# Fitting a two-helix binder around a phenylalanine on a NifU-like protein

A phenylalanine juts from a helix near the start of our target, a NIF system FeS cluster assembly NifU N-terminal domain-containing protein from Katanobacteria. Facing it is a 66-residue minibinder. All the structures and binding effects described here are computed predictions rather than measurements.

Target sequence: MTDTLYKDEFLFHYKNQHNNKSLKIKSHVGKDVNSSCGDEISIELEVKDGIIKDVGYSSSGCIISTGAISILSDFIIGKNLDFVDKLNEDEYIKLLGIDLTFARRKCALVGFTALKNSLNKNEKK

Starting binder: NSHMTKEEKILKLLRTMARMARHQMARIARKIAEGGSEEDIARLKQYLRLIFEFFMARIREVMAEQ

Here is the predicted structure of the unmutated complex.
């Protein structure tokens, strides 16, 4: 009953998670958990010369968080790291092309937060 | 928007499919130009096939609505 045409692209991404995979070369790694909906997403980036060459993620979550990270991961491949670092929440939500309640917005942001965490340089040991 | 005709729904599905396919074809072309492996290119082409399969199935569902 939720069959608006604006949701078909999102459902495609949920069903066909092109980038739900592990990377051999992972220069950036980030993770987030949303305790409200129990979603957990980790993301890996292969970055070379400031360009995102490939993305891998794992998602254990709802249709919203899973479809959202699939769209986001596909969008950022080939992008400059600086461009992605400047991407804000509102621009990201607009990219998803779906209407979200406040609670569902938080689920959609799990992957975005994981991505932002991957861009914050973590101390190496 | 709950009153979209079958034709309007089908046109919207076709438009979405075309945009996604165009995006994926550009990604394939870039991988070829970079000298990407046959395996990587084949994977990208398979994703393009999945786009067409999904949206064509959705169009058939809309056509079957009565």
């Amino acid at each position: 009953m939720t069959d608006t045409l604006y949701k078909d692209e999102f459902l495609f991404h949920y069903k066909n998670q092109h980038n739900n995979k592990s990377l051999k070369i992972k220069s950036h790694v980030g993770k987030d958990v949303n305790s409200s909906c129990g979603d957990e997403i980790s993301i890996e980036l292969e970055v070379k010369d400031g360009i995102i060459k490939d993305v891998g993620y794992s998602s254990s979550g709802c249709i919203i968080s899973t479809g959202a990270i699939s769209i986001l991961s596909d969008f950022i491949i080939g992008k400059n790291l600086d461009f992605v670092d400047k991407l804000n929440e509102d621009e990201y939500i607009k990219l998803l092309g779906i209407d979200l309640t406040f609670a569902r917005r938080k689920c959609a942001l799990v992957g975005f937060t994981a991505l932002k965490n991957s861009l914050n340089k973590n101390e190496k040991k | 928007n709950s009153h979209m005709t079958k034709e309007e729904k089908i046109l919207k599905l076709l438009r979405t499919m075309a945009r996604m396919a165009r995006h994926q074809m550009a990604r394939i072309a870039r991988k070829i130009a970079e000298g990407g492996s046959e395996e990587d290119i084949a994977r990208l082409k398979q994703y393009l096939r999945l786009i067409f399969e999904f949206f064509m199935a959705r169009i058939r569902e809309v056509m079957a609505e009565q």

That phenylalanine is the target's Phe12. The binder surrounds it with Met20 from its first helix and Tyr47, Leu50, Ile51, Phe54 and Phe55 from its second. Around the edge, the binder's Arg19, Arg27 and Arg58 form salt bridges with the target's Glu9, Asp74 and Asp8, respectively.

Each design alters the baseline, meaning the best binder so far. Changes are always in the binder.

## The side chains around Phe12 and Asp8

When tyrosine 47 to alanine is introduced into the baseline, predicted binding weakens. The tyrosine lies against the target's Phe12 and His18, whereas alanine reaches only His18. With this set of neighbors, the ring probably helps cover Phe12, and a methyl group is too short to take over. Tyr47 stays.

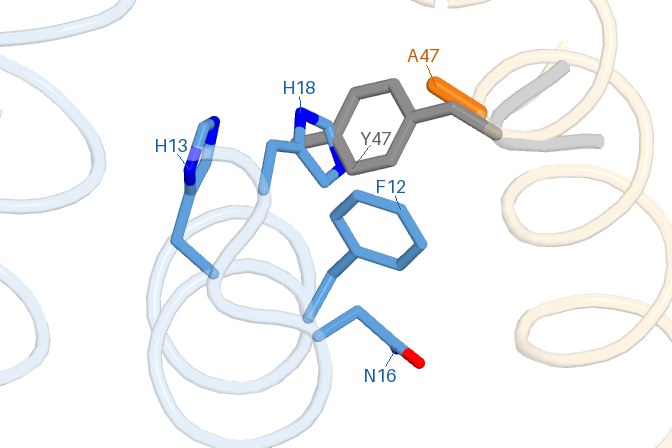
Tyrosine 47 to alanine beside target Phe12, His13, Asn16 and His18, with the old side chain in gray, the new one in orange and target residues in blue. Only one of the repeated predictions is pictured each time, with dashes for its possible hydrogen bonds; a bond that most other predictions lack is treated as absent in the text.

The thing to know about phenylalanine 55 to glutamine is that it weakens the predicted interaction. Phe55 rests against the target's Asp8 and Phe12, but glutamine only grazes Asp8. The binder's Leu13 also loses Asp8 and its Tyr47 loses Phe12, although Arg27 gains contact with target Asp74. A polar amide seems a poor substitute for a ring in this greasy cluster, so Phe55 is kept.

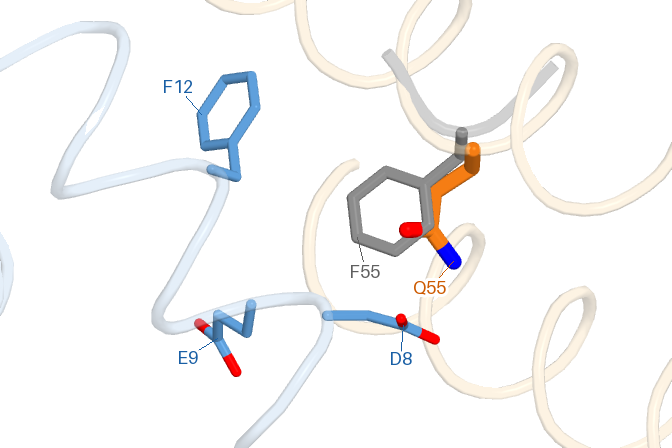
Phenylalanine 55 to glutamine, with target Asp8, Glu9 and Phe12.

Leucine 44 to alanine, together with phenylalanine 54 to leucine, sends predicted binding sharply down. In the baseline, Leu44 just brushes the target's His18, while Phe54 spans its Asp8, Leu11 and Phe12. The altered binder cannot be placed reliably on the target. Losing the broad ring is a plausible cause, but the changes come together, and both are dropped.

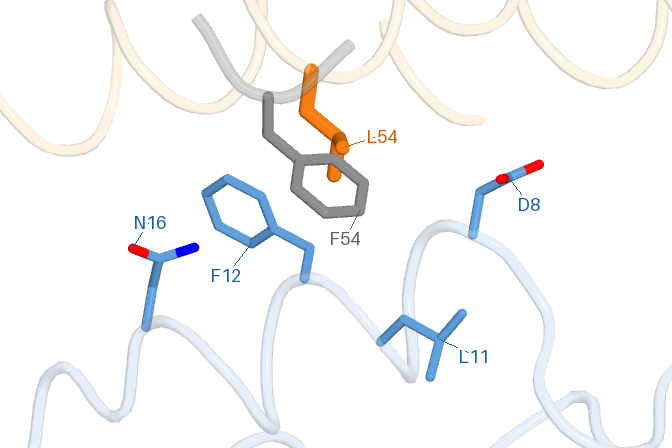
Phenylalanine 54 to leucine, with target Asp8, Leu11, Phe12 and Asn16.

Predicted binding after isoleucine 51 to valine is about the same. Valine touches the target's Phe12 just as isoleucine does, and the binder's Gln24 picks up a hydrogen bond to target Asp74. The smaller branched side chain apparently still reaches far enough. With no clear gain, the baseline keeps Ile51.

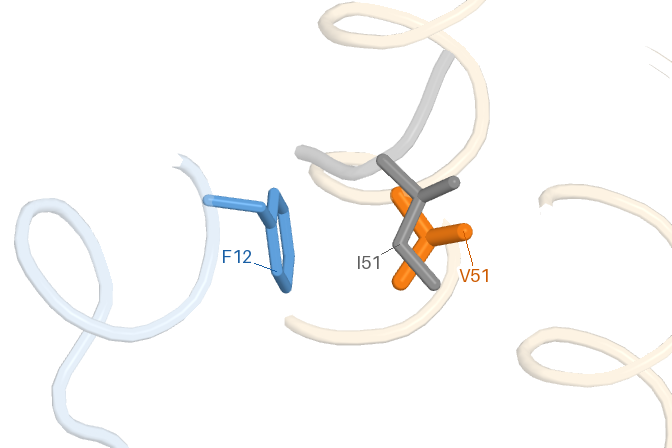
Isoleucine 51 to valine, with target Phe12.

The computed effect of phenylalanine 54 to tyrosine, judged against the baseline, is roughly neutral. The ring still meets the target's Asp8 and Phe12, and tyrosine adds a hydrogen bond to Asp8 while losing contact with Leu11. That looks like an even trade, with the aromatic surface preserved. Phe54 remains.

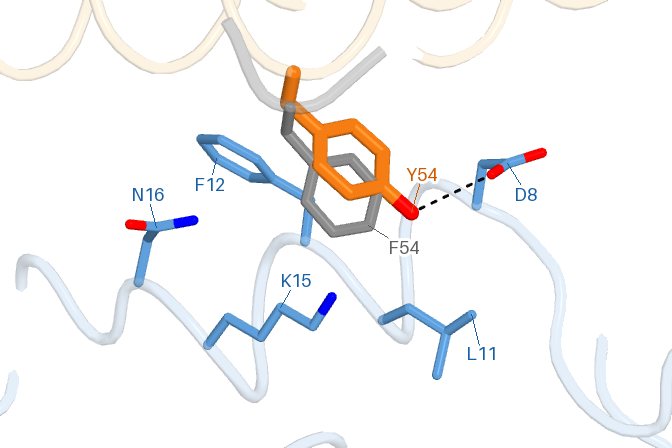
Phenylalanine 54 to tyrosine, with target Asp8, Leu11, Phe12, Lys15 and Asn16.

When tyrosine 47 to glycine and phenylalanine 54 to isoleucine enter together, predicted binding is much weaker. Both original rings touch the target's Phe12, and without them the model finds no convincing arrangement for the complex. Glycine also tends to loosen a helix, so lost packing and lost rigidity could each contribute. Neither change is kept.

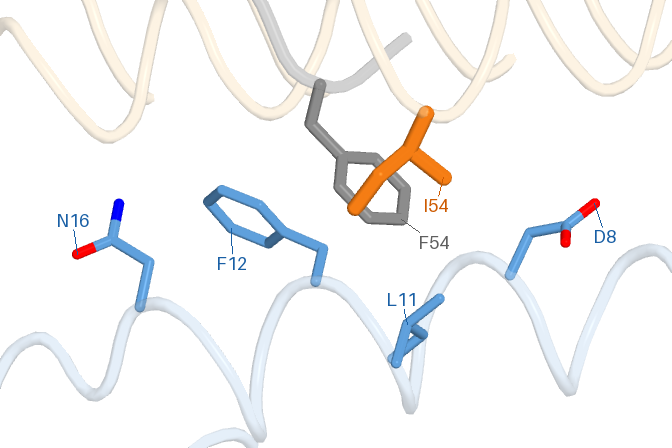
Phenylalanine 54 to isoleucine, with target Asp8, Leu11, Phe12 and Asn16.

Glutamine 24 to isoleucine with arginine 58 to tryptophan greatly weakens the predicted interaction. Gln24 has only a glancing contact with the target's His18, but Arg58 lies along target Asp8 and pairs with its charge. No dependable binding position emerges for the new design. Tryptophan cannot make that salt bridge, which may matter, though its effect cannot be separated from the isoleucine's. The baseline stands.

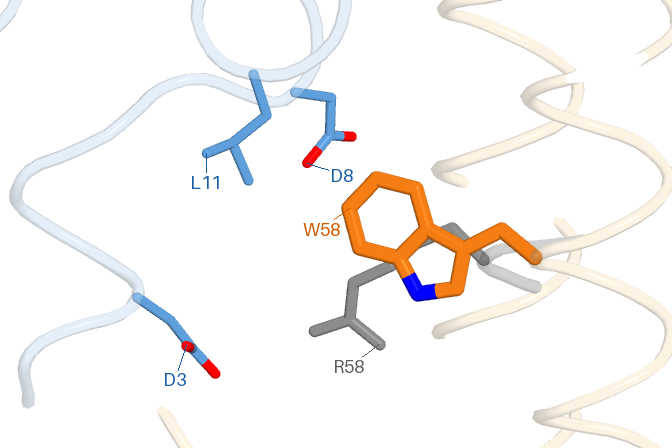
Arginine 58 to tryptophan, with target Asp3, Asp8 and Leu11.

For tyrosine 47 to asparagine plus phenylalanine 55 to alanine, the binding prediction is far down. Tyr47 normally contacts the target's Phe12 and His18, and Phe55 its Asp8 and Phe12. How the new binder would sit is left uncertain. Replacing either ring alone has already hurt, so stripping both probably leaves Phe12 too little to rest against. The pair is discarded.

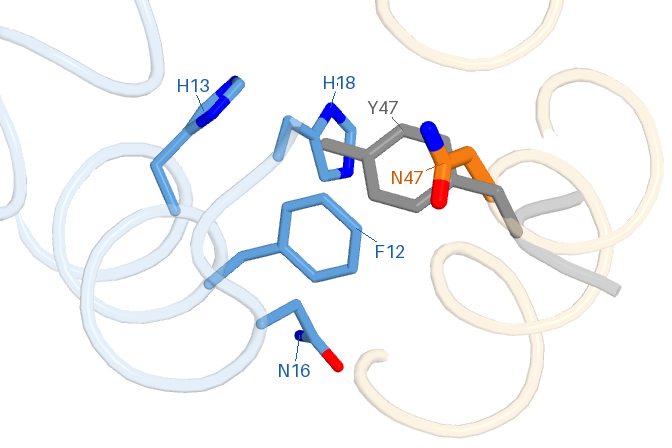
Tyrosine 47 to asparagine, with target Phe12, His13, Asn16 and His18.

## The rim from Asn16 to Asp74

Predicted binding after histidine 23 to glutamine and leucine 50 to aspartate is stronger. His23 skims the target's Asp74, and Gln23 makes no lasting contact. Asp50 keeps the leucine's contact with target Phe12 and adds Asn16, while the binder's Tyr47 gains a hydrogen bond to Asp74.

Position 50 sits where the greasy patch meets polar residues, which may be why a small polar side chain fits. Neither change is tested alone, so the credit belongs to the pair, and both enter the baseline.

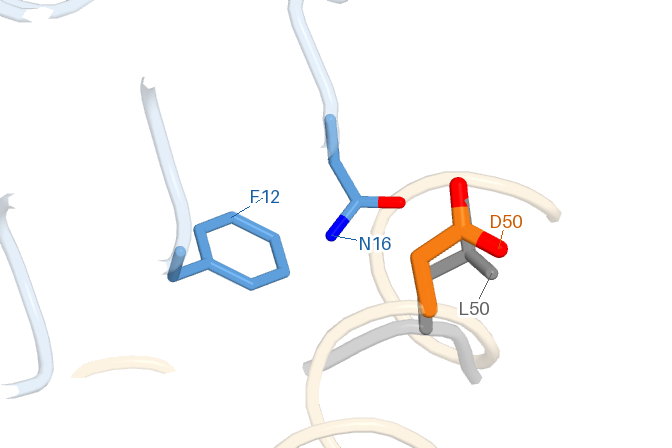
Leucine 50 to aspartate, with target Phe12 and Asn16.

The predicted effect of glutamine 24 to lysine, judged against this new baseline, is an improvement. Gln24 has no consistent partner here, whereas lysine lies against the target's His18 and forms a salt bridge with Asp74. A long chain with a positive tip seems well suited to passing a ring and reaching an acid.

The binder also settles differently. Its Arg27 gains a hydrogen bond to target Asn19 and a salt bridge with Asp54, though it comes near the positive Lys21. Its Tyr47 lets go of Phe12 and Asp74. The benefit may reflect this whole rearrangement, and Lys24 is carried forward.

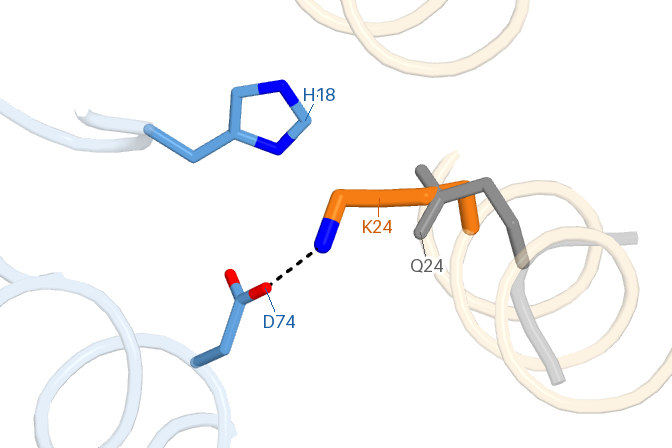
Glutamine 24 to lysine, with target His18 and Asp74.

When arginine 27 to histidine and tyrosine 47 to glutamate are introduced, predicted binding is essentially unchanged. His27 keeps the target's Ile77 but gives up the bonds to Asn19, Asp54 and Asp74, along with the awkward approach to Lys21. Glu47 keeps His18, loses a hydrogen bond to the Asn19 backbone and sits near the similarly charged Asp74.

The binder's Lys24 and Asp50 lose contacts too, while its Gln23 gains target Asp74 and its Arg30 reaches Gly78 and the Ile77 backbone. These gains may compensate, but the contacts do not fully explain the tie. The baseline is retained.

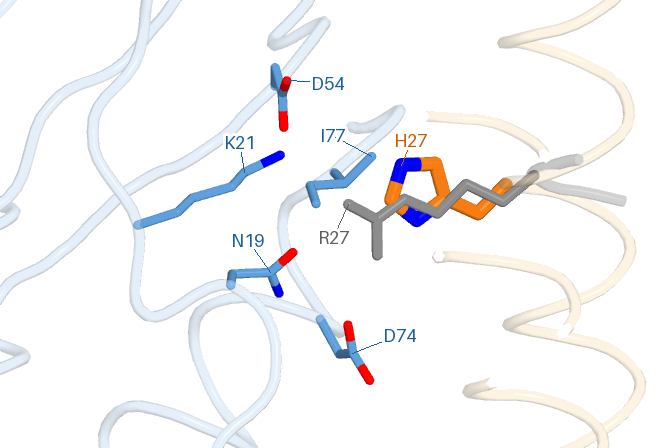
Arginine 27 to histidine, with target Asn19, Lys21, Asp54, Asp74 and Ile77.

Glutamate 34 to tyrosine with aspartate 50 to histidine weakens the modelled interaction. Tyr34 abandons the glutamate's salt bridge with target Lys53. His50 still touches Phe12 and Asn16 but lacks the hydrogen bond that Asp50 makes to target His18 in the current baseline. The binder's Tyr47 returns to Phe12 and Asp74, while Lys24 leaves His18 and Arg27 leaves Asn19. Either lost acid could be responsible, and both are kept.

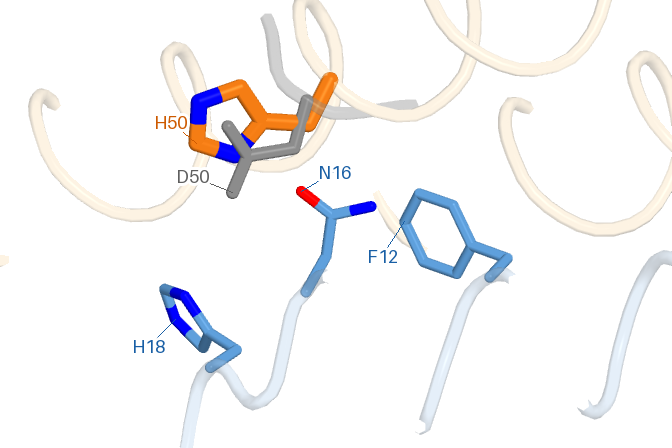
Aspartate 50 to histidine, with target Phe12, Asn16 and His18.

## Along the first helix and across to Phe12

With leucine 13 to lysine and isoleucine 51 to valine, predicted binding falls steeply. The original residues touch the target's Asp8 and Phe12, respectively, and the new complex is too uncertain to read contacts from. Valine was tolerated in the starting binder, so suspicion falls on the lysine, even with an acid nearby. The baseline has changed since then, however, so this remains an inference. Both changes are dropped.

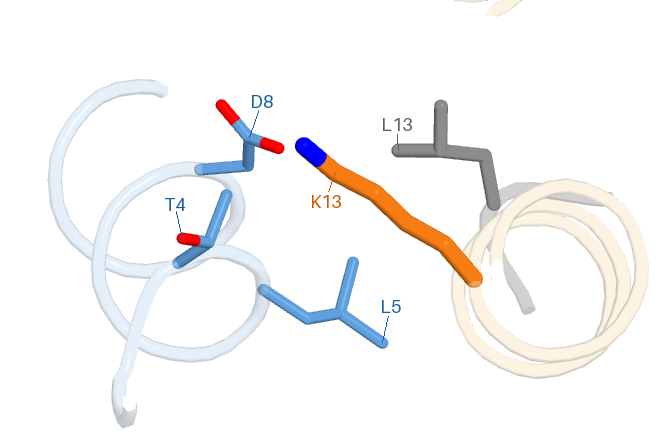
Leucine 13 to lysine, with the variant laid onto the earlier design's pose beside target Thr4, Leu5 and Asp8.

Binding after glutamate 34 to aspartate is expected to be about the same. The shorter acid still forms the salt bridge with the target's Lys53, suggesting that the flexible lysine can accommodate either length. Glu34 stays.

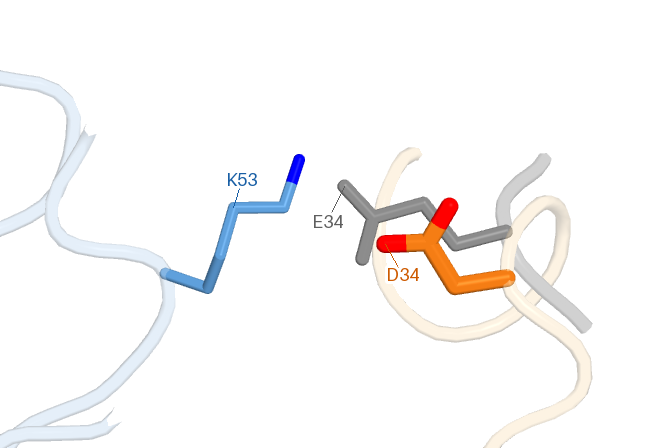
Glutamate 34 to aspartate, with target Lys53.

The predicted effect of alanine 18 to glycine is close to neutral. Neither residue makes a sustained contact with the target, and any cost to the binder's first helix does not show in the outcome. The baseline keeps alanine.

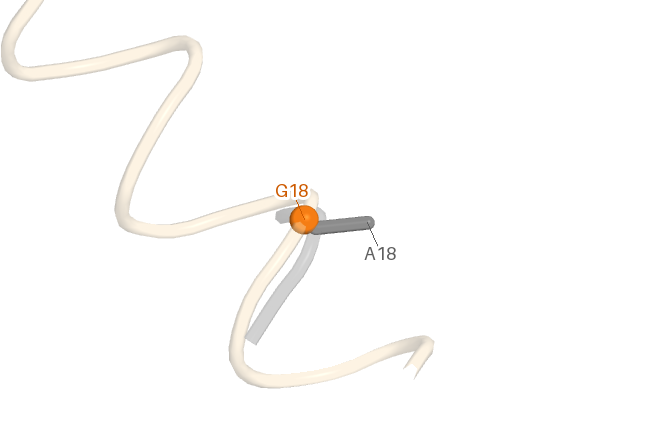
Alanine 18 to glycine, with no target residue close enough to be drawn.

When asparagine 1 to leucine joins isoleucine 51 to methionine, predicted binding is greatly weakened. Position 1 stays clear of the target in both designs. Met51 still meets target Phe12, but the binder moves: its Lys24 loses His18 and its Arg27 loses Asn19. Arg27 now bonds to the Asp74 backbone, and Tyr47 finds Phe12 and His13. The longer methionine may be pushing the binder out of place, though it is not tested alone. Neither change survives.

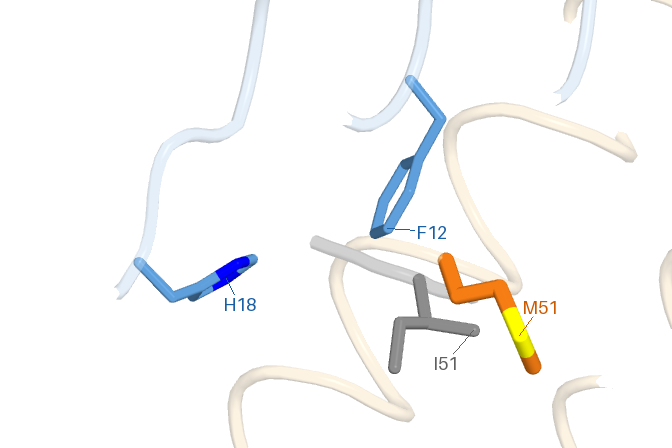
Isoleucine 51 to methionine, with target Phe12 and His18.

The thing to know about methionine 20 to leucine with arginine 27 to histidine is that the pair weakens the predicted interaction. Met20 reaches the target's Glu9 and Phe12, whereas leucine only brushes Glu9. His27 again keeps Ile77 but none of the arginine's polar bonds. The binder's Asp50 loses Phe12 and its Lys24 loses His18, while Tyr47 swaps the Asn19 backbone for Phe12 and Asp74.

Since His27 also appears in a neutral design, leucine's shorter reach is a reasonable suspect, although that design's Glu47 could have masked a cost. Met20 and Arg27 remain.

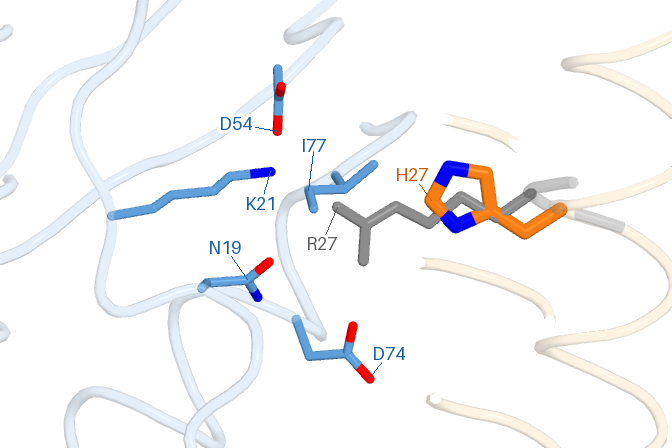
Arginine 27 to histidine, with target Asn19, Lys21, Asp54, Asp74 and Ile77.

Asparagine 1 to glutamine plus threonine 16 to tyrosine brings predicted binding down. Position 1 again has no regular partner. Thr16 only grazes the target's Glu9, while tyrosine presses against it and hydrogen bonds to His13. The binder's Gln23 also gains a bond to the Asp74 backbone. However, Met20 loses target Glu9, Arg27 loses its bridge to Asp54, and Asp50 loses its bond to His18. The bulky ring may win its contacts at the expense of better ones, and the baseline keeps both original residues.

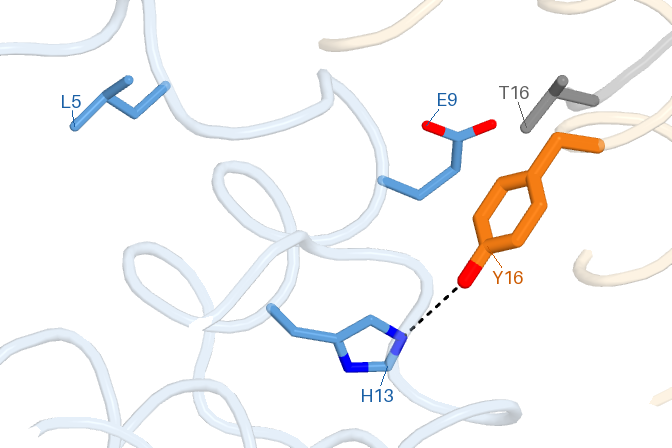
Threonine 16 to tyrosine, with target Leu5, Glu9 and His13.

## The whole interface

The best design carries histidine 23 to glutamine, glutamine 24 to lysine and leucine 50 to aspartate. It is predicted to bind far better than the starting binder, and its interface is modelled with confidence.

Final binder: NSHMTKEEKILKLLRTMARMARQKMARIARKIAEGGSEEDIARLKQYLRDIFEFFMARIREVMAEQ

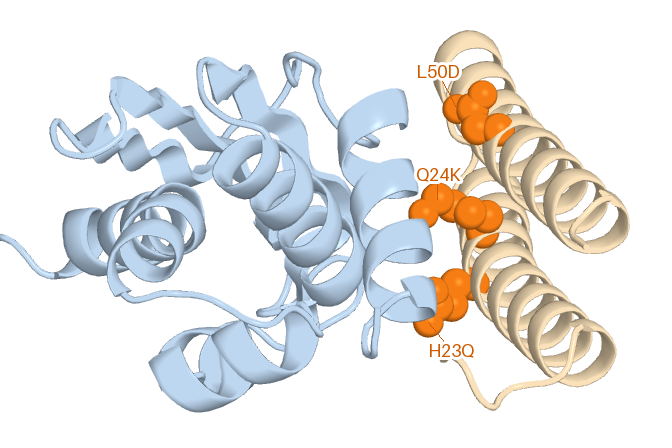
The final complex, with the target in pale blue, the binder in pale orange and side chains that differ from the start as orange spheres.

The predictions favor a hydrophobic cradle for the target's Phe12, built from the binder's Met20, Ile51, Phe54 and Phe55. Position 55 prefers its ring to glutamine. In the starting binder, position 54 accepts either phenylalanine or tyrosine and position 51 either isoleucine or valine. Tyrosine beats alanine at 47 while it helps cover Phe12, but may matter less once it moves away.

Around that cradle, the predictions favor polar and charged partners. The clearest case is lysine at binder position 24, reaching target His18 and Asp74. Aspartate at 50, introduced with glutamine at 23, suits the edge by Asn16 and His18, and either acid at 34 pairs with target Lys53. Binder arginines 19, 27 and 58 meet the target's acids, with Leu13 also resting by Asp8, though none is tested alone.

The predictions argue against stripping the rings around Phe12. More tentatively, because these changes come in pairs, they disfavor lysine at 13, tyrosine at 16, leucine at 20, methionine at 51 and tryptophan at 58. A new contact appears to be worth having only if the binder can make it while keeping its hold on both Phe12 and the polar rim.